Biochemist: The target is an HTH luxR-type domain-containing protein from a Dehalococcoidia bacterium: MPASRYHELPPRLRPVLVELIKGQTNAEIASSCALTVHTIEKYVSDLLAFFQCRNRTELISRTLRGEFGDLTDFGEVSV

The starting nanobody, numbered sequentially along its chain, is: EVQLQASGGGLVQAGGSLRLSCAASRSIRNLLIMGWYRQAPGKQRELVASIFDDGITDYPDSVKGRFAISRDNAENTVYLQMNSLKPEDTAVYYCNTLTFGLRRFWGQGTQVTVSS

Structural biologist: Every structure and outcome here is a computed prediction, with no binding measurements behind it.

Biochemist: What does L32S do in the nanobody's CDR1?

Structural biologist: Leu32 rests against the target's Pro11 and Pro15. The replacement is predicted to impair binding. No reliable pose emerges, probably because a small, polar serine cannot cover two nonpolar proline rings.

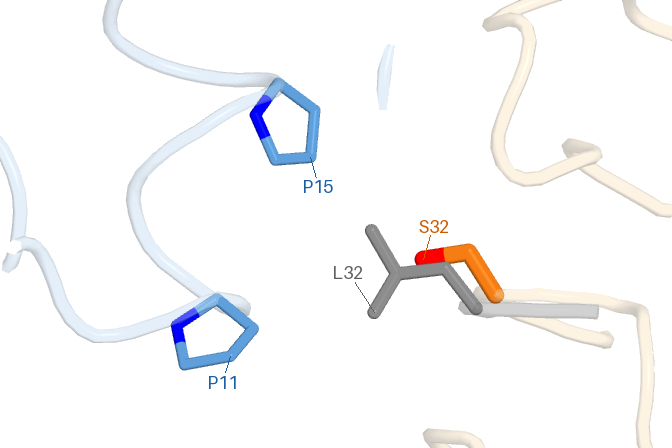
L32S near target Pro11 and Pro15, with the old side chain gray, the new one orange and target residues blue. The close-ups each come from a single predicted structure, whose polar contacts are dashed; some don't hold up in repeat predictions, and the text doesn't count them.

Biochemist: How about R104M in CDR3?

Structural biologist: Arg104 lies against the target's Ser32 and hydrogen-bonds to its backbone. This design outperforms in silico and becomes the parent sequence. Methionine only grazes target residues Ser31 to Ala34, and the binder's framework Tyr37 loses its hydrogen bonds to the backbone of Ser31 and Ala34. Those losses don't explain a gain; perhaps arginine's bulk or charge is costly here.

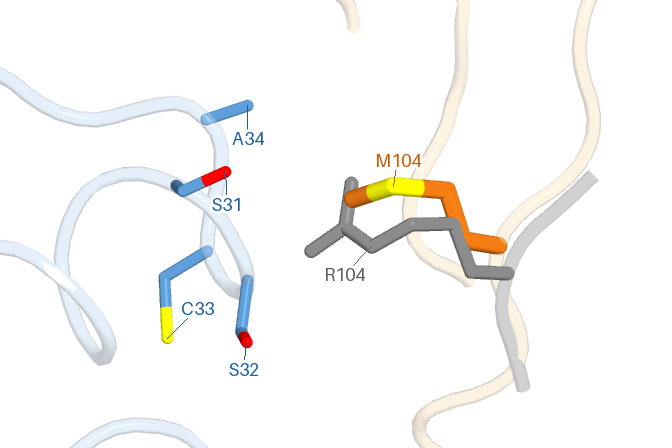
R104M beside target Ser31, Ser32, Cys33 and Ala34.

Biochemist: What happens with D58S+Y59L in CDR2?

Structural biologist: Asp58 contacts the target's Leu35 and hydrogen-bonds to Thr39 and to both the side chain and backbone of Thr36. Tyr59 just brushes Thr36. The pair is predicted to destabilize the complex severely, leaving no trustworthy pose. Losing a carboxylate that accepts several hydrogen bonds is the likely cause, although the two replacements aren't separated.

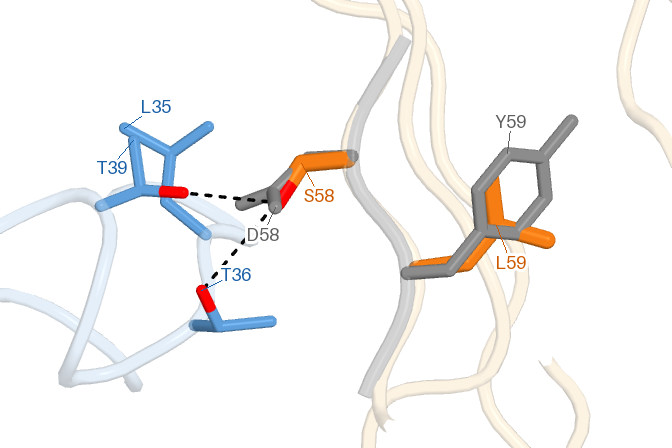
D58S+Y59L with target Leu35, Thr36 and Thr39.

Biochemist: And L98I+G101A+L102V, all in CDR3?

Structural biologist: On the target, Leu98 meets Pro15, Gly101 skims Glu76, and Leu102 covers Pro15 and Val18. The combination is predicted to be neutral, so the parent sequence stays. Ile98 adds Cys33, Ala101 skims Gly75, and Val102 adds Arg14 and Phe74. Elsewhere in the binder, Tyr37 regains its hydrogen bonds and Ser50 settles against target Ala34, while Ile33 leaves target Leu35. Gains and losses may cancel.

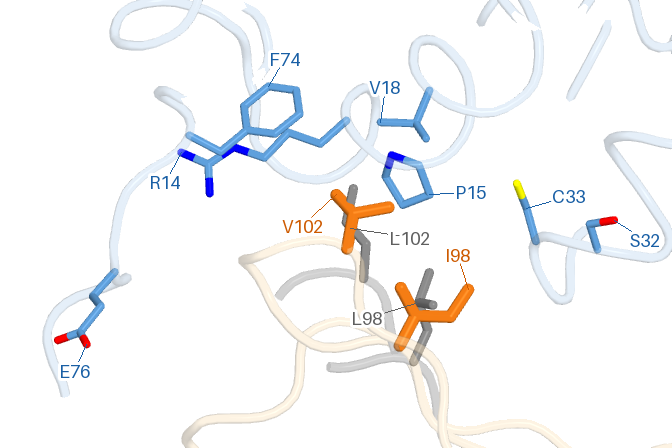
L102V and L98I among target Arg14, Pro15, Val18, Ser32, Cys33, Phe74 and Glu76.

Biochemist: What about F52L in CDR2?

Structural biologist: Phe52 sits against the target's Arg12 and Leu35. Leucine is predicted to improve binding, and it joins Met104 in the parent sequence. It keeps only the Arg12 contact, while the binder's Phe100 gains contact with target Pro11. A smaller side chain may let the neighboring loop seat more comfortably.

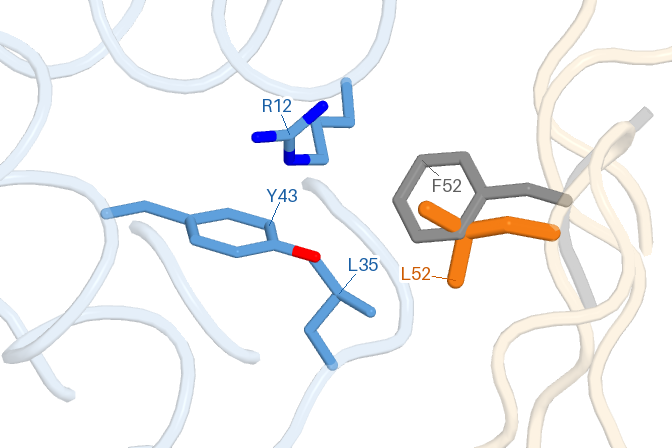
F52L with target Arg12, Leu35 and Tyr43.

Biochemist: From there, how does L52F+L98I+G101A fare?

Structural biologist: Leu52 touches target Arg12, Leu98 touches Pro15, and Gly101 has no lasting partner. The design underperforms in silico. Phe52 recovers Leu35, Ile98 trades Pro15 for Cys33, and Ala101 stays free. The binder's Tyr37 bonds return and Leu102 reaches target Arg14, but Ile33 loses Leu35. Undoing the helpful leucine at 52 plausibly contributes.

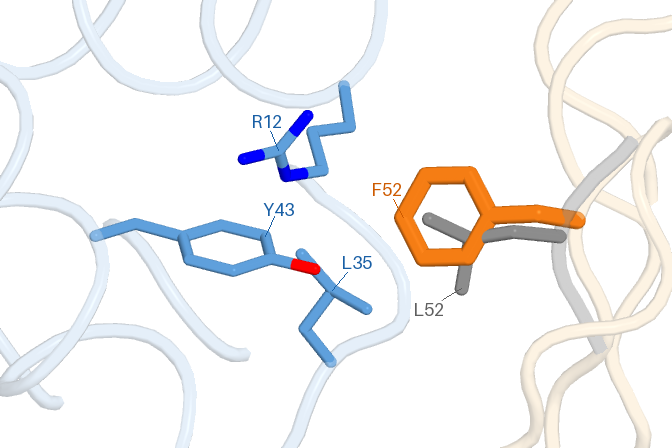
L52F beside target Arg12, Leu35 and Tyr43.

Biochemist: What does G101A do alone?

Structural biologist: Gly101 makes no persistent contact with the target, and the replacement is predicted to be neutral. The added methyl group only grazes target Val77, presumably too lightly to matter. The parent sequence keeps glycine.

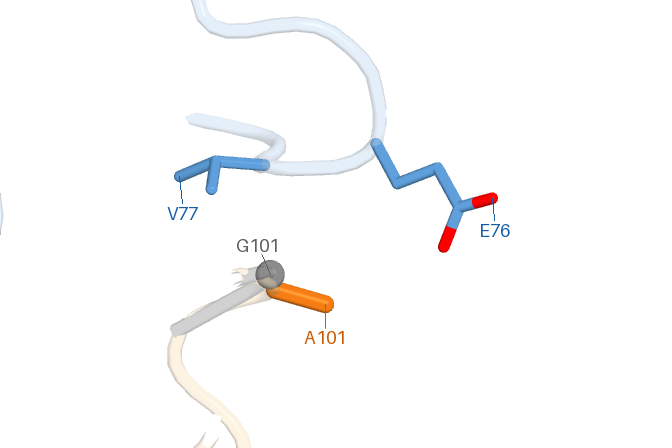
G101A near target Glu76 and Val77.

Biochemist: And L98I alone?

Structural biologist: Leu98 leans on the target's Pro15. Isoleucine is predicted to be deleterious in this parent sequence. It moves to Cys33, while the binder's Tyr37 bonds re-form and Leu102 meets target Arg14. Branching closer to the backbone may redirect the side chain, and in this setting the new contacts apparently don't make up for Pro15.

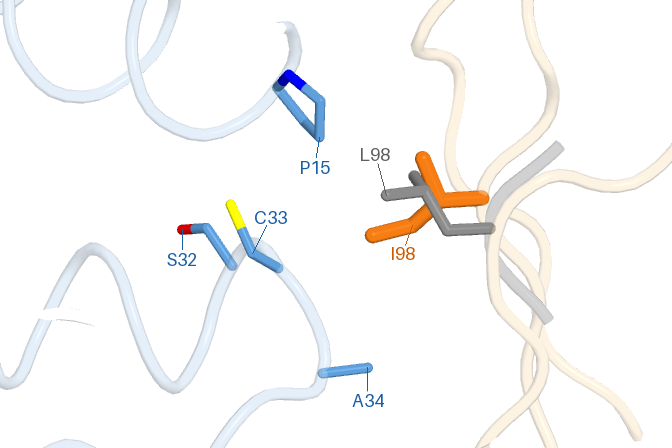
L98I with target Pro15, Ser32, Cys33 and Ala34.

Biochemist: What about L102V by itself?

Structural biologist: Leu102 lies across the target's Pro15 and Val18. A large drop in binding is predicted. Valine still touches both, and the binder's Tyr37 bonds return, so the contacts offer no explanation. The same replacement was tolerated alongside Phe52, Ile98 and Ala101, which suggests that the shorter side chain's fit depends on its surroundings.

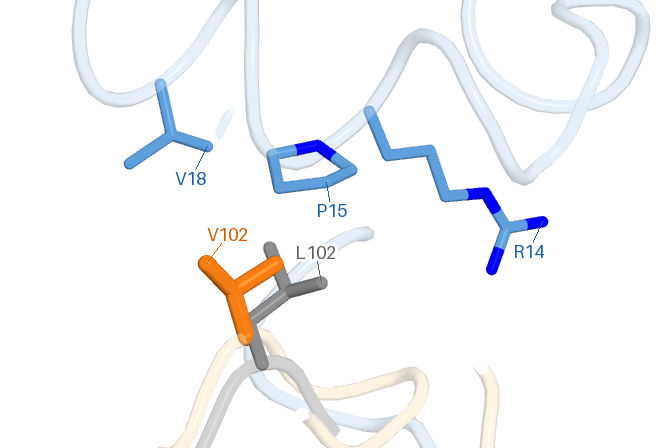
L102V against target Arg14, Pro15 and Val18.

Biochemist: What if M104R puts the arginine back?

Structural biologist: Met104 has only glancing contact with target Ser31 to Ala34. The reversal is predicted to destabilize the complex. Arginine recovers its contact and backbone hydrogen bond with Ser32, the binder's Tyr37 bonds return, and Arg103 lies against target Glu76. Methionine has now beaten arginine in two backgrounds, so extra hydrogen bonds alone are a poor guide here.

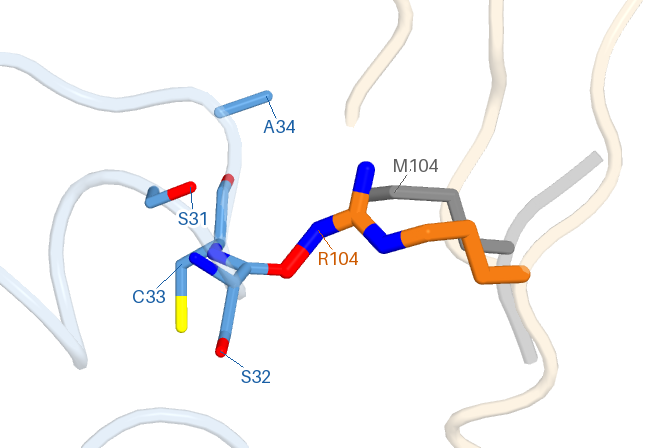
M104R beside target Ser31, Ser32, Cys33 and Ala34.

Biochemist: How does L32G turn out?

Structural biologist: Leu32 still covers the target's Pro11 and Pro15. Glycine is predicted to be strongly deleterious, and no dependable pose is found. Together with the serine result, this suggests that the prolines need a sizable nonpolar partner; glycine may also loosen CDR1.

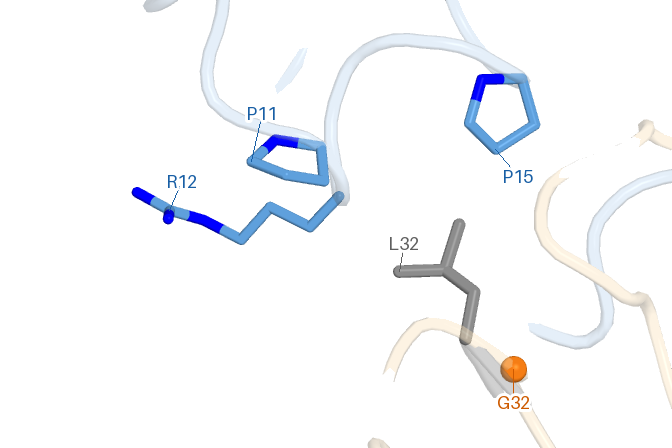
L32G near target Pro11, Arg12 and Pro15.

Biochemist: What comes of L52F+L98I+M104T?

Structural biologist: Leu52 contacts target Arg12, Leu98 contacts Pro15, and Met104 skims Ser31 to Ala34. Together the replacements are predicted to stabilize the complex, and all three enter the parent sequence. Phe52 adds Leu35, Ile98 shifts to Cys33, and Thr104 has no steady partner. The binder's Tyr37 bonds return and Ser50 nestles against target Ala34, though Ile33 loses Leu35.

The first two replacements underperformed when paired with the neutral G101A, which points toward Thr104. A short side chain there may give its neighbors room, but its effect alone is unknown.

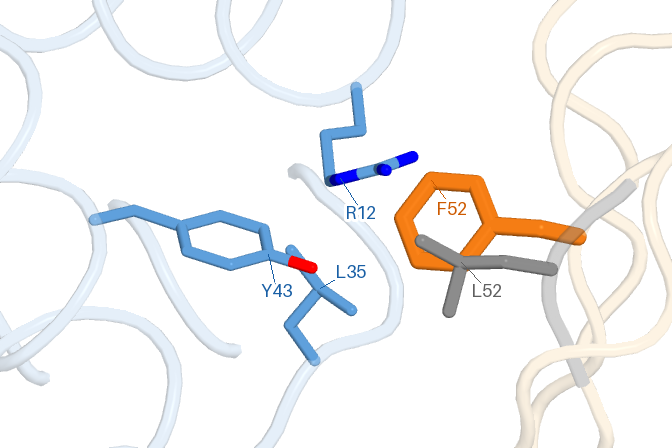
L52F with target Arg12, Leu35 and Tyr43.

Biochemist: What about S50T+F100W, spanning CDR2 and CDR3?

Structural biologist: Ser50 touches the target's Ala34 and hydrogen-bonds to its backbone, while Phe100 rests on Pro11. This design underperforms badly in silico and yields no credible pose. Both replacements preserve the chemistry but add bulk, so crowding at either site could be responsible.

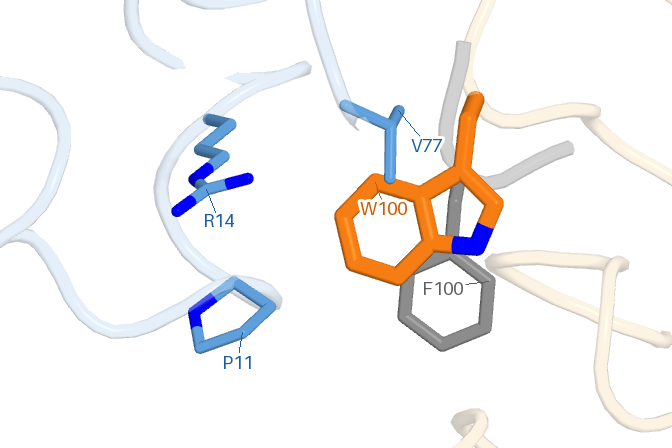
F100W near target Pro11, Arg14 and Val77.

Biochemist: And F52Q+G101Q?

Structural biologist: Phe52 contacts target Arg12 and Leu35, and Gly101 now brushes Glu76, Val77 and Ser78. The pair is predicted to be beneficial and is carried into the parent sequence. Gln52 exchanges its packing for a hydrogen bond to target Tyr43, while Gln101 lightly touches Phe74, Gly75 and Glu76. An amide suits a tyrosine hydroxyl, making that bond a plausible reason, though either glutamine could contribute.

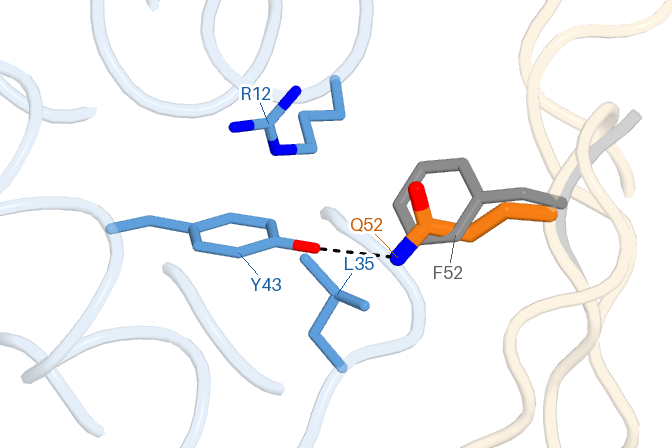
F52Q with target Arg12, Leu35 and Tyr43.

Biochemist: How does S50A+L102Y compare?

Structural biologist: Ser50 still bonds to the backbone of target Ala34, and Leu102 now sits against Arg14, Pro15 and Phe74. The replacements are predicted to impair binding greatly, and no pose can be trusted. Alanine removes a hydroxyl, and tyrosine brings a large ring to a site filled by leucine. Either might be enough.

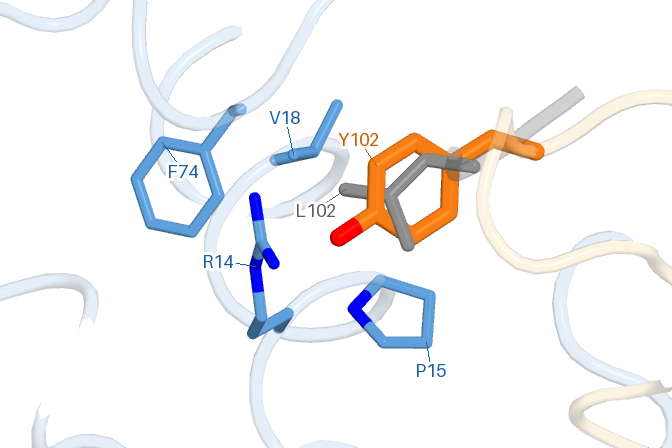
L102Y among target Arg14, Pro15, Val18 and Phe74.

Biochemist: What does I33L+Q101S do?

Structural biologist: Ile33, in CDR1, lies against target Ala34 and Leu35, and Gln101 skims Phe74 to Glu76. Predicted binding is impaired. Leu33 keeps both partners, Ser101 brushes only Glu76, and the binder's framework Leu47 gains target Thr36. The contacts change too little to show why; altered branching at 33 and shorter reach at 101 are both candidates.

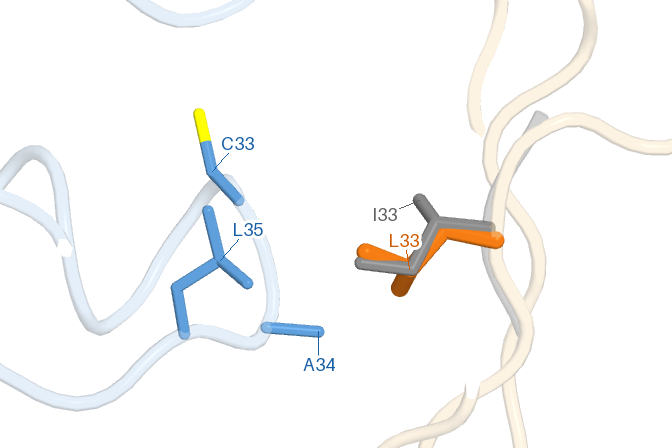
I33L beside target Cys33, Ala34 and Leu35.

Biochemist: And I98L+F100Y?

Structural biologist: Ile98 touches the target's Cys33, and Phe100 touches Pro11. The design is predicted to be deleterious, so the parent sequence stands. Leu98 returns to Pro15, and Tyr100 stays on Pro11. Since leucine was preferred at 98 earlier, either the new hydroxyl at 100 is unwelcome or the preference at 98 has shifted with its neighbors.

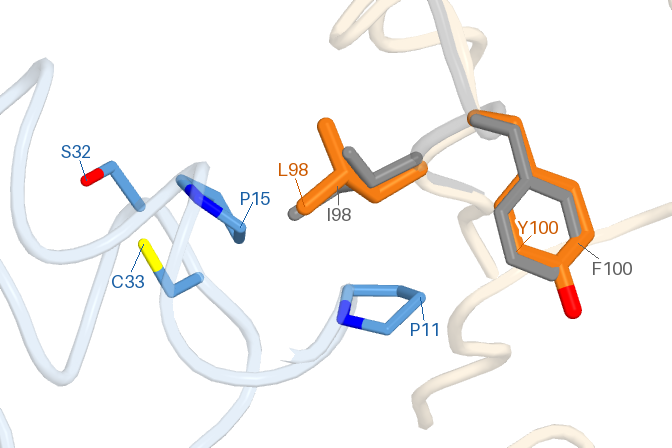
I98L+F100Y with target Pro11, Pro15, Ser32 and Cys33.

Biochemist: Which design is best overall?

Structural biologist: The one carrying F52Q+L98I+G101Q+R104T relative to the start. It far outperforms the starting nanobody in silico, with a confidently modelled interface. Its sequence is: EVQLQASGGGLVQAGGSLRLSCAASRSIRNLLIMGWYRQAPGKQRELVASIQDDGITDYPDSVKGRFAISRDNAENTVYLQMNSLKPEDTAVYYCNTITFQLRTFWGQGTQVTVSS

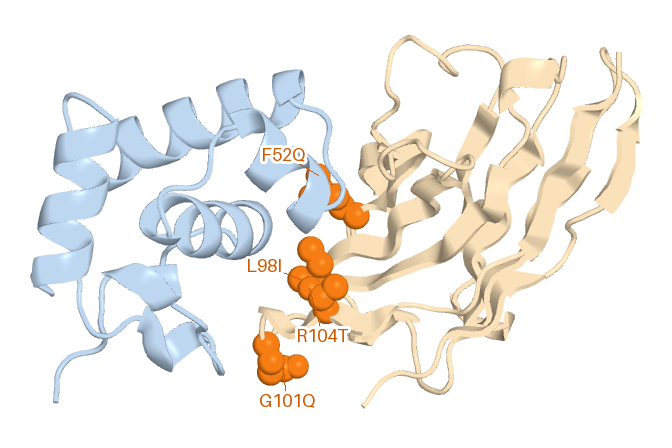
The whole final complex, with the target pale blue, the binder pale orange and side chains that differ from the start as orange spheres.

Biochemist: So what does this target want from a binder?

Structural biologist: The predictions favor nonpolar cover for the helical patch around target Pro11 and Pro15, supplied by the binder's Leu32, Phe100 and Leu102, the last also reaching Arg14 and Phe74. Along the target's Ser31 to Thr39, they favor well-placed hydrogen-bonding groups: Tyr37 for the backbone of Ser31 and Ala34, a small hydroxyl at Ser50 for Ala34, and the Asp58 carboxylate for Thr36 and Thr39. The binder's Ile33 and Leu47 add hydrophobic contact with target Ala34 and Leu35, and Ile98 with Cys33.

At binder position 52, the predictions prefer leucine to phenylalanine, and the best design has a glutamine reaching target Tyr43, introduced together with Gln101. At 104 they favor an uncharged side chain over arginine, even with little target contact.

They argue against serine or glycine at 32, and valine at 102 is risky. Designs that alter Ser50 or Asp58, or enlarge Phe100 or Leu102, also fare poorly, although those replacements come only in pairs. Isoleucine at 98 hurts alone yet belongs to the best design, so each replacement needs judging in the sequence that will carry it.